# Side-chain replacements in a minibinder against LivF

The starting design is an 82-residue minibinder modelled against LivF, the ATP-binding protein of a high-affinity branched-chain amino acid transporter from Pseudomonadota. All structures and outcomes described here are computed, and none is measured.

Target sequence: MAEGLVMVPEGRGVFARMTITENLLMGAYTRKDKAGIQADIERMFGIFPRLKERKDQLAGTMSGGQQQMLAMARALMSQPKVLLLDEPSMGLSPIMVDKIFEVVSDVYALGVTMVLVEQNASRALALADRGYVMESGIITMTGPGQTLLSDPRVRAAYLGE

Starting design: PEDYTLEELIEAYREAADALVERDRREGVRKHPVINSGGPLRPRLDPDGSESQRIIERLLLAFAGIQEHLDREERERRRAAQ

Computed backbone of the complex, before any changes:
């Protein structure tokens, strides 16, 4: 577990002139376990079946939402201890936002610790074991996700109530 | 003005990530959404904050620094290619 540093930055930086499979392999470039790498590629295609359908397609020809999925899958190829997702749903259609949060649940089942930065409080806090509300760099509230969703301050400021 | 090297920022991120995993293991917690109401993702360290809050702050600060370094390197690469 020497390489636990994995981040999925805002902006979804894929290697546009590489295929889907090549992008996934770049996520594993520090790894030497050839059979394990191949098994993880198959696992990514299970979590992201749309990527499997297009595994030999250039990443640059995919939609922004599909590029976001590829960036997440590539990050997981490094076998991270912590996966940090920086506003992964920003700029995506509601359908793609739904798929992002489904993937978050699947990644959680893999045993990965997740830090999920989002502006959409309702979807993010619904998933939270421990949520954090940050305003201008200051964490103003911390607590279990359901506690935060019920808090009048959160409801007024972030849930439109 | 003081600059951290990319190696220093990666180590800071790794240290915070290790601390988060260890604390989470003790408490059975693994999903940490951060609601960022606007502006850049640059938390201030609160020395009076809880352990989990301070770990998240350190993680996000290191992440922001790494992103700035990578963005700077990309701008330099594009300029050199002109």

The binder's strand, Lys31 to Asn36, lies between two target strands, forming backbone hydrogen bonds with Met114, Leu116 and Glu118 on one side and Arg130, Tyr132 and Met134 on the other. Its first helix rests against target Leu5, Lys81 and Val82, and its second against target Leu84, Val115 and Ile139. Each trial alters the best design so far, the incumbent, and is compared with it.

## Trial 1: R30L+V34Y

R30L+V34Y is predicted to be unfavorable for binding. In the incumbent, binder Arg30 lies against target Tyr108, and binder Val34 against target Val117 and Tyr132. The variant cannot be placed reliably, so its contacts offer no explanation, although tyrosine may be too bulky for this strand position.

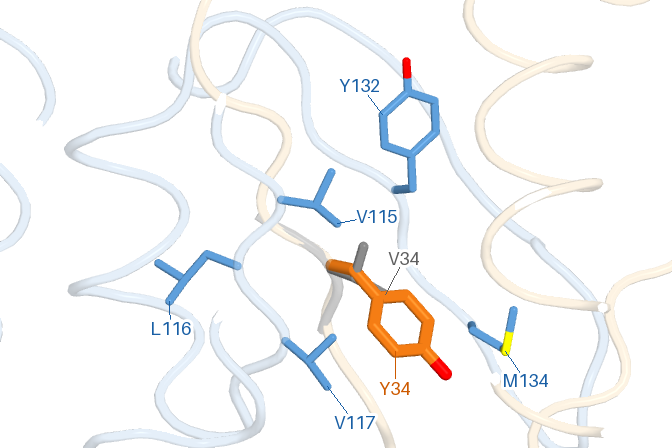
V34Y near target Val117, Tyr132 and Met134, with the old side chain gray, the new one orange and target residues blue. In every panel, a dashed line is a polar contact in that particular model; a bond that most other predictions lack is treated as absent in the text.

## Trial 2: D18E

With D18E, the binder's predicted hold is neither tighter nor looser. Asp18, in the first helix, forms a salt bridge with target Lys81, whereas the longer glutamate finds no lasting partner. The bridge therefore appears to contribute little.

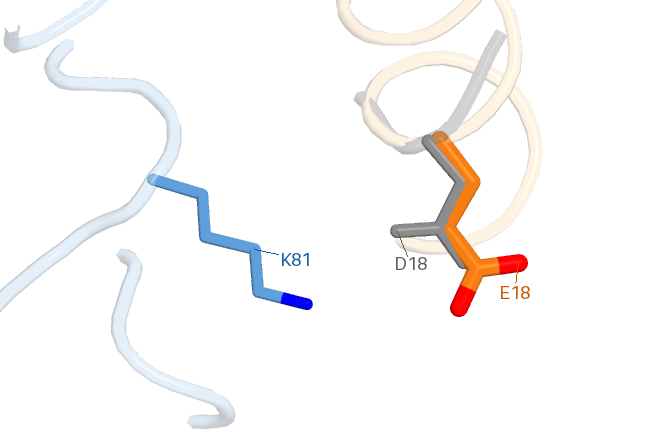
D18E beside target Lys81.

## Trial 3: Q53I

Compared with the incumbent, the binder carrying Q53I shows no change in predicted affinity. Isoleucine keeps this second-helix position against target Ile139 and also reaches Thr142. Binder Ile56 gains contact with Ile139 while binder Glu57 loses it, suggesting that packing is merely redistributed.

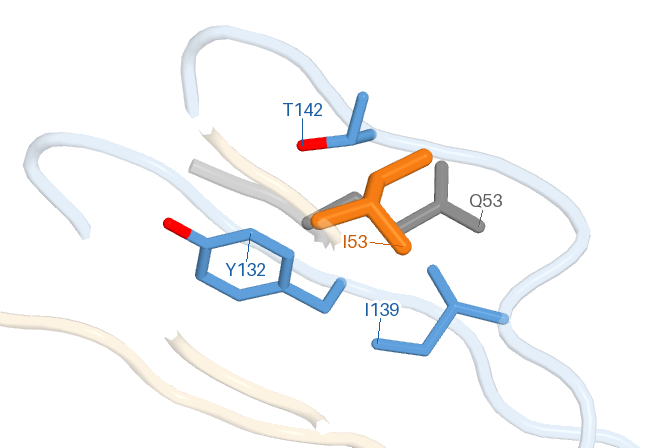
Q53I with target Tyr132, Ile139 and Thr142.

## Trial 4: R30L

R30L alone is predicted to be neutral for binding. This loop residue loses its side-chain hydrogen bond to the backbone of target Gly111, but retains its packing and its backbone bonds to target Met114 and Asp129. That tolerance points to V34Y as the likelier liability in trial 1.

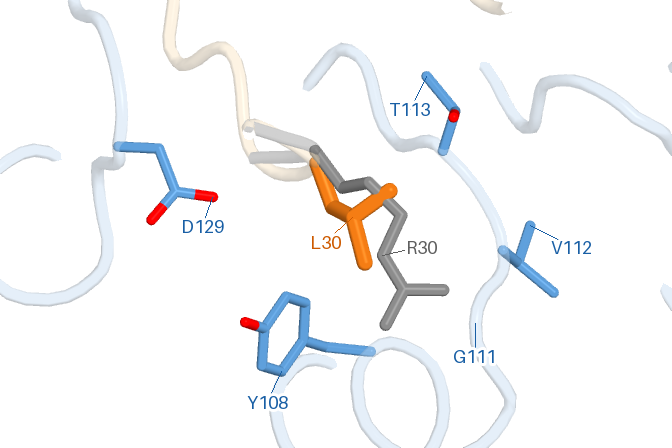
R30L with target Tyr108, Gly111, Thr113 and Asp129.

## Trial 5: L20H

L20H loosens the binder's predicted hold. Leu20, in the first helix, sits against target Val82 and Thr113. No dependable arrangement emerges for the variant, so a mismatch between the polar ring and this largely nonpolar contact remains conjecture.

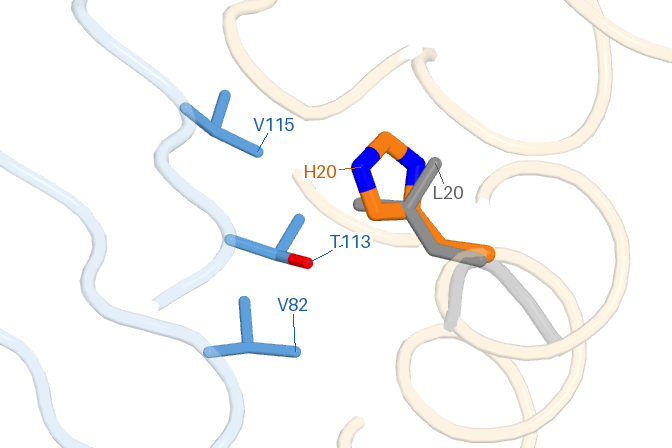
L20H near target Val82, Thr113 and Val115.

## Trial 6: P33V

Relative to the incumbent, the binder carrying P33V shows a large gain in predicted affinity. Proline, which has no amide hydrogen, makes a backbone bond with target Tyr132; valine keeps it and adds one with target Arg130. The side chain stays against target Ala124 and Ala128 and now meets Leu116. Completed strand pairing and a compact, strand-favoring side chain plausibly account for the gain, which comes despite a lost salt bridge between binder Glu27 and target Arg130. This variant becomes the incumbent.

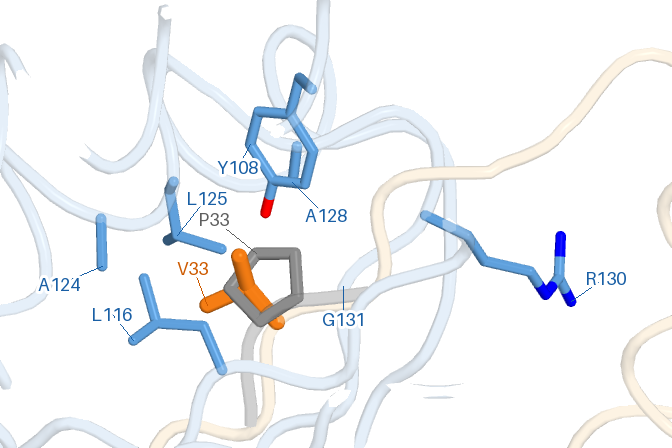
P33V among target Leu116, Ala124, Ala128 and Arg130.

## Trial 7: A17S

A17S is computed to be neutral for binding. Alanine and serine both touch target Val82 from the first helix, and the added hydroxyl gains no partner. Either small residue seems to fit.

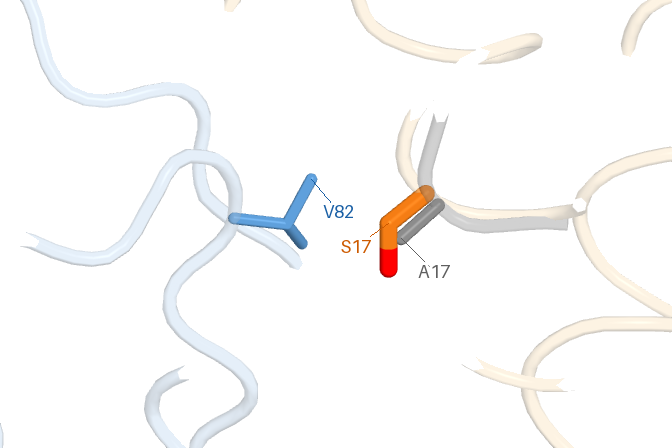
A17S beside target Val82.

## Trial 8: D24E+R30P

With D24E+R30P, the modelled hold is looser. Binder Glu24 gains a hydrogen bond to target Thr113, but Pro30 loses the loop's contacts with target Tyr108 and Gly111 and its backbone bond to Asp129. The tolerated leucine kept that packing and backbone bond, so proline, unable to donate a hydrogen bond, is the more probable cause, though it is not tested alone.

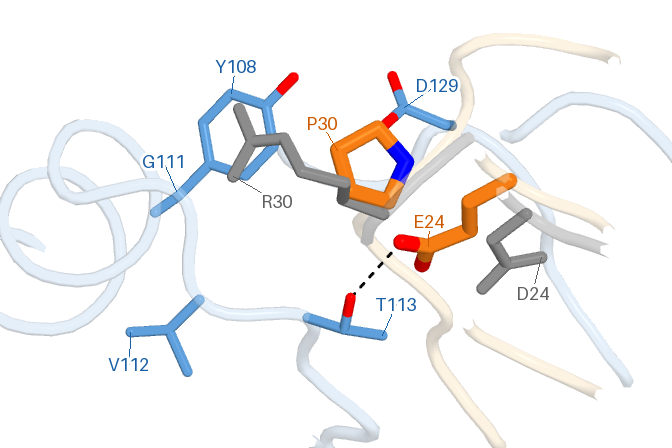
D24E+R30P with target Tyr108, Gly111, Thr113 and Asp129.

## Trial 9: L41W+Q53I

The binder carrying L41W+Q53I shows a loss of predicted affinity against the incumbent. Loop residue Leu41 touches target Val117; tryptophan also reaches Met134 and hydrogen-bonds to Asp86, while binder Ile56 loses contact with target Val115. Q53I keeps the same partners and was neutral earlier, which suggests that the bulky indole disturbs neighboring packing.

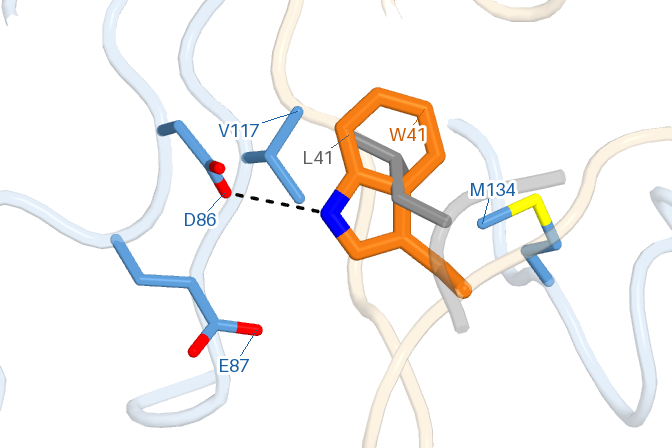
L41W among target Asp86, Glu87, Val117 and Met134.

## Trial 10: V33L+L59V

V33L+L59V is predicted to be unfavorable for binding. On the binder's strand, Leu33 gives up target Ala128 and extends to Glu118, Ala121 and Leu125. In the second helix, the shorter Val59 loses target Val115 and only grazes Leu84. Crowding at one site, a gap at the other, or both could be responsible.

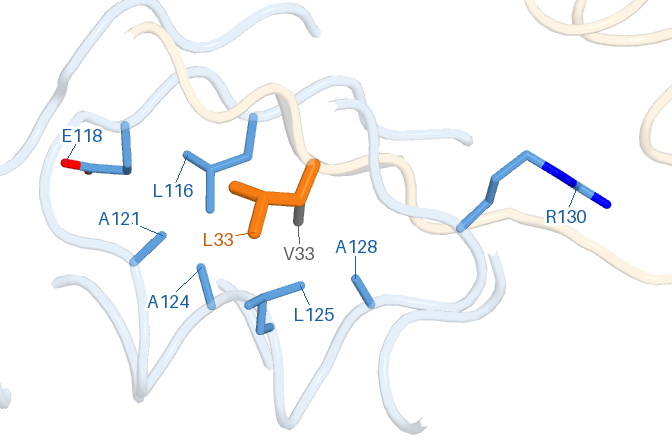
V33L among target Leu116, Glu118, Ala121, Ala124 and Leu125.

## Trial 11: V34F

V34F leaves the binder with a looser predicted hold. Phenylalanine preserves the strand's backbone bonds and its contacts with target Val117 and Tyr132, adding Met134 and Ile139. These contacts do not explain the loss, but together with trial 1 the result suggests too little room for an aromatic ring.

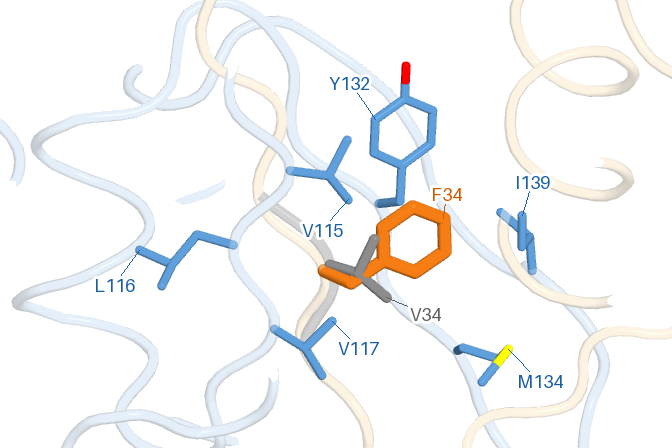
V34F with target Val117, Tyr132, Met134 and Ile139.

## Trial 12: P43F

Compared with the incumbent, the binder carrying P43F shows a large loss of predicted affinity. Pro43 only brushes target Met134 and Gly137; phenylalanine presses against both, and binder Leu41 parts from target Val117. Proline may maintain a loop shape that the large ring disrupts.

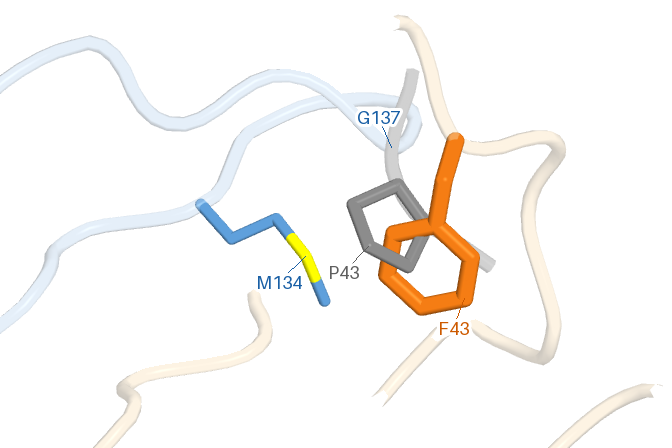
P43F beside target Met134 and Gly137.

## Trial 13: P40L

P40L is expected to be neutral for binding. Pro40, in the same binder loop, has marginal contact with target Met134, and leucine makes no persistent contact. This position appears peripheral to the interface.

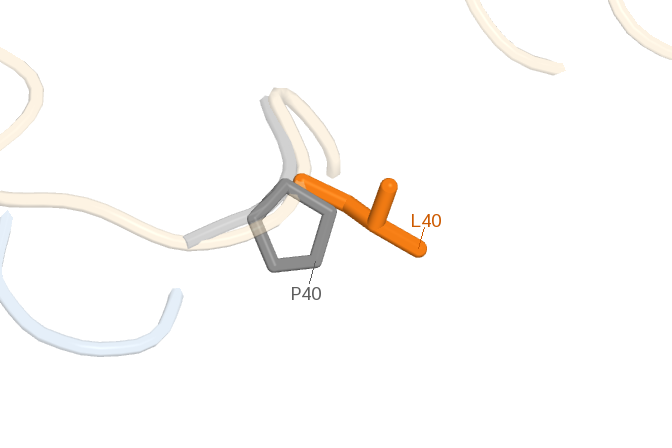
P40L, with no target residue close enough to be drawn.

## Trial 14: I10F

With I10F, the computed hold is essentially unchanged. Ile10, in the first helix, contacts target Ala2 and Leu5, whereas phenylalanine merely skims Ala2. Packing at this edge seems to matter little.

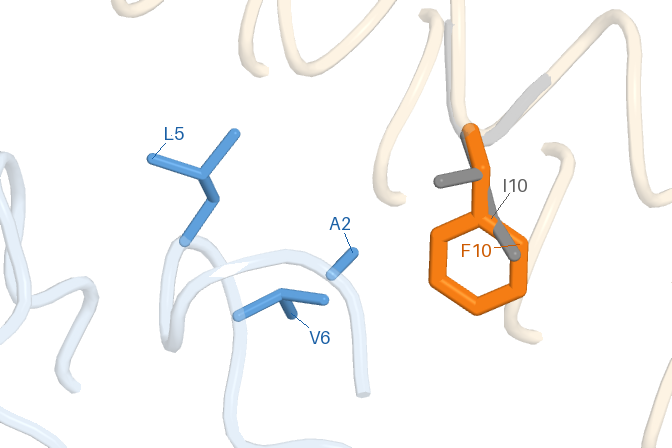
I10F near target Ala2, Leu5 and Val6.

## Trial 15: V21I+I56W

Against the incumbent, the binder carrying V21I+I56W shows a large drop in predicted affinity. Binder Ile21 adds contact with target Val82, while Trp56 keeps target Val115 and Tyr132, hydrogen-bonds to the latter and reaches Ile139. However, binder Leu20, Asn36 and Ser52 lose interactions with target Thr113, Met134 and Arg130, respectively. Tryptophan may wedge the second helix outward, but the two replacements are not separated.

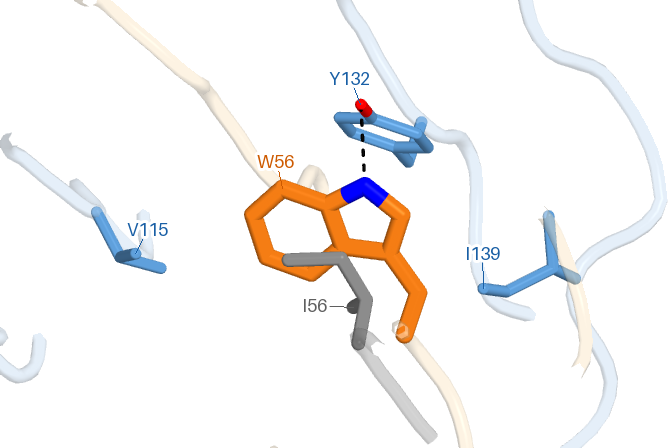
I56W with target Val115, Tyr132 and Ile139.

## Trial 16: V33H

V33H is predicted to be unfavorable for binding. Histidine retains the binder strand's backbone pairing and adds a hydrogen bond to the backbone of target Ala124. That bond probably fails to repay the cost of placing a larger, polar ring among target Leu116, Leu127 and Ala128.

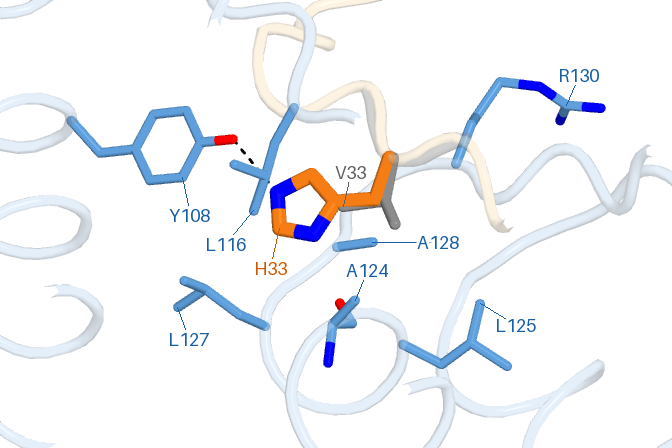
V33H among target Leu116, Ala124, Leu127 and Ala128.

## Trial 17: K31L

K31L tightens the binder's predicted hold. Lys31, at the start of the strand, lies against target Tyr108 and Asp129 without forming a salt bridge. Leucine keeps the backbone bonds and the Tyr108 contact, and engages target Met114, Leu127 and Ala128. Covering this hydrophobic patch with an uncharged side chain likely explains the gain. K31L joins P33V in the incumbent.

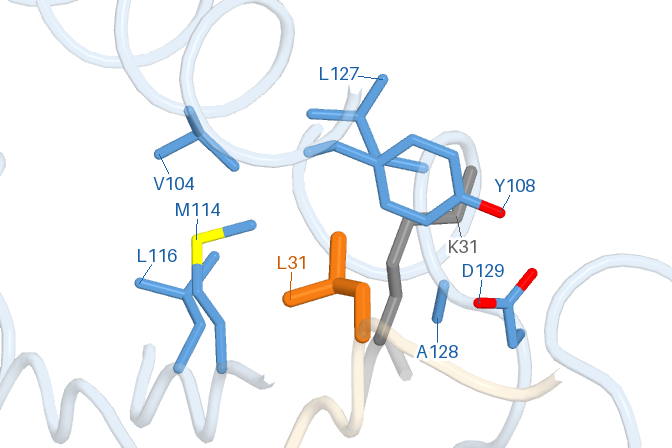
K31L among target Tyr108, Met114, Leu127 and Ala128.

## Trial 18: R23Y+F63Y

R23Y+F63Y is predicted to be favorable for binding. Binder Arg23 has no stable partner in the incumbent, whereas Tyr23 rests against target Arg130 and removes a potentially repulsive charge. In the second helix, Tyr63 retains phenylalanine's contacts with target Leu84 and Asp86, adds Met7, and hydrogen-bonds to Asp86. Binder Asp24 also gains a hydrogen bond to target Thr113. Either replacement or both may supply the benefit, and both are carried forward.

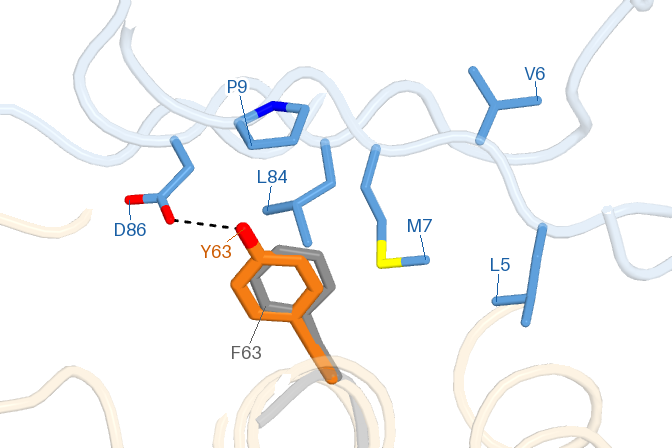
F63Y with target Met7, Leu84 and Asp86.

## The design carrying R23Y+K31L+P33V+F63Y

The best design overall combines these four replacements and is predicted to bind far better than the start, with a confidently modelled interface.

Final design: PEDYTLEELIEAYREAADALVEYDRREGVRLHVVINSGGPLRPRLDPDGSESQRIIERLLLAYAGIQEHLDREERERRRAAQ

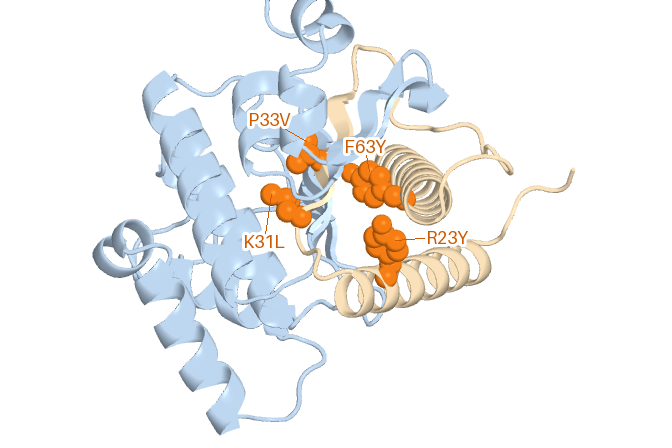
The final complex, with the target pale blue, the binder pale orange and the side chains of R23Y+K31L+P33V+F63Y as orange spheres.

## What LivF wants from a binder

The predictions chiefly favor a binder strand, at positions 31 to 36, that pairs with the target along both edges and carries nonpolar side chains of modest size. Leucine suits position 31, facing target Tyr108, Met114 and Leu127, and valine suits both 33 and 34. Around this core, the favored binder keeps aliphatic Leu20, Leu41, Ile56 and Leu59, along with Pro43 in the loop. Tyrosines at 23 and 63, facing target Arg130 and Asp86, are supported as a pair. Binder positions 10, 17, 18, 40 and 53 tolerate the replacements tried, as does 30 with leucine, without predicted benefit.

The predictions disfavor proline where the binder's backbone needs to donate a hydrogen bond, at 33 and probably 30, and histidine at the nonpolar positions 20 and 33. They also disfavor aromatic bulk at 34 and 43, and probably at 41 and 56, even though such rings touch more of the target.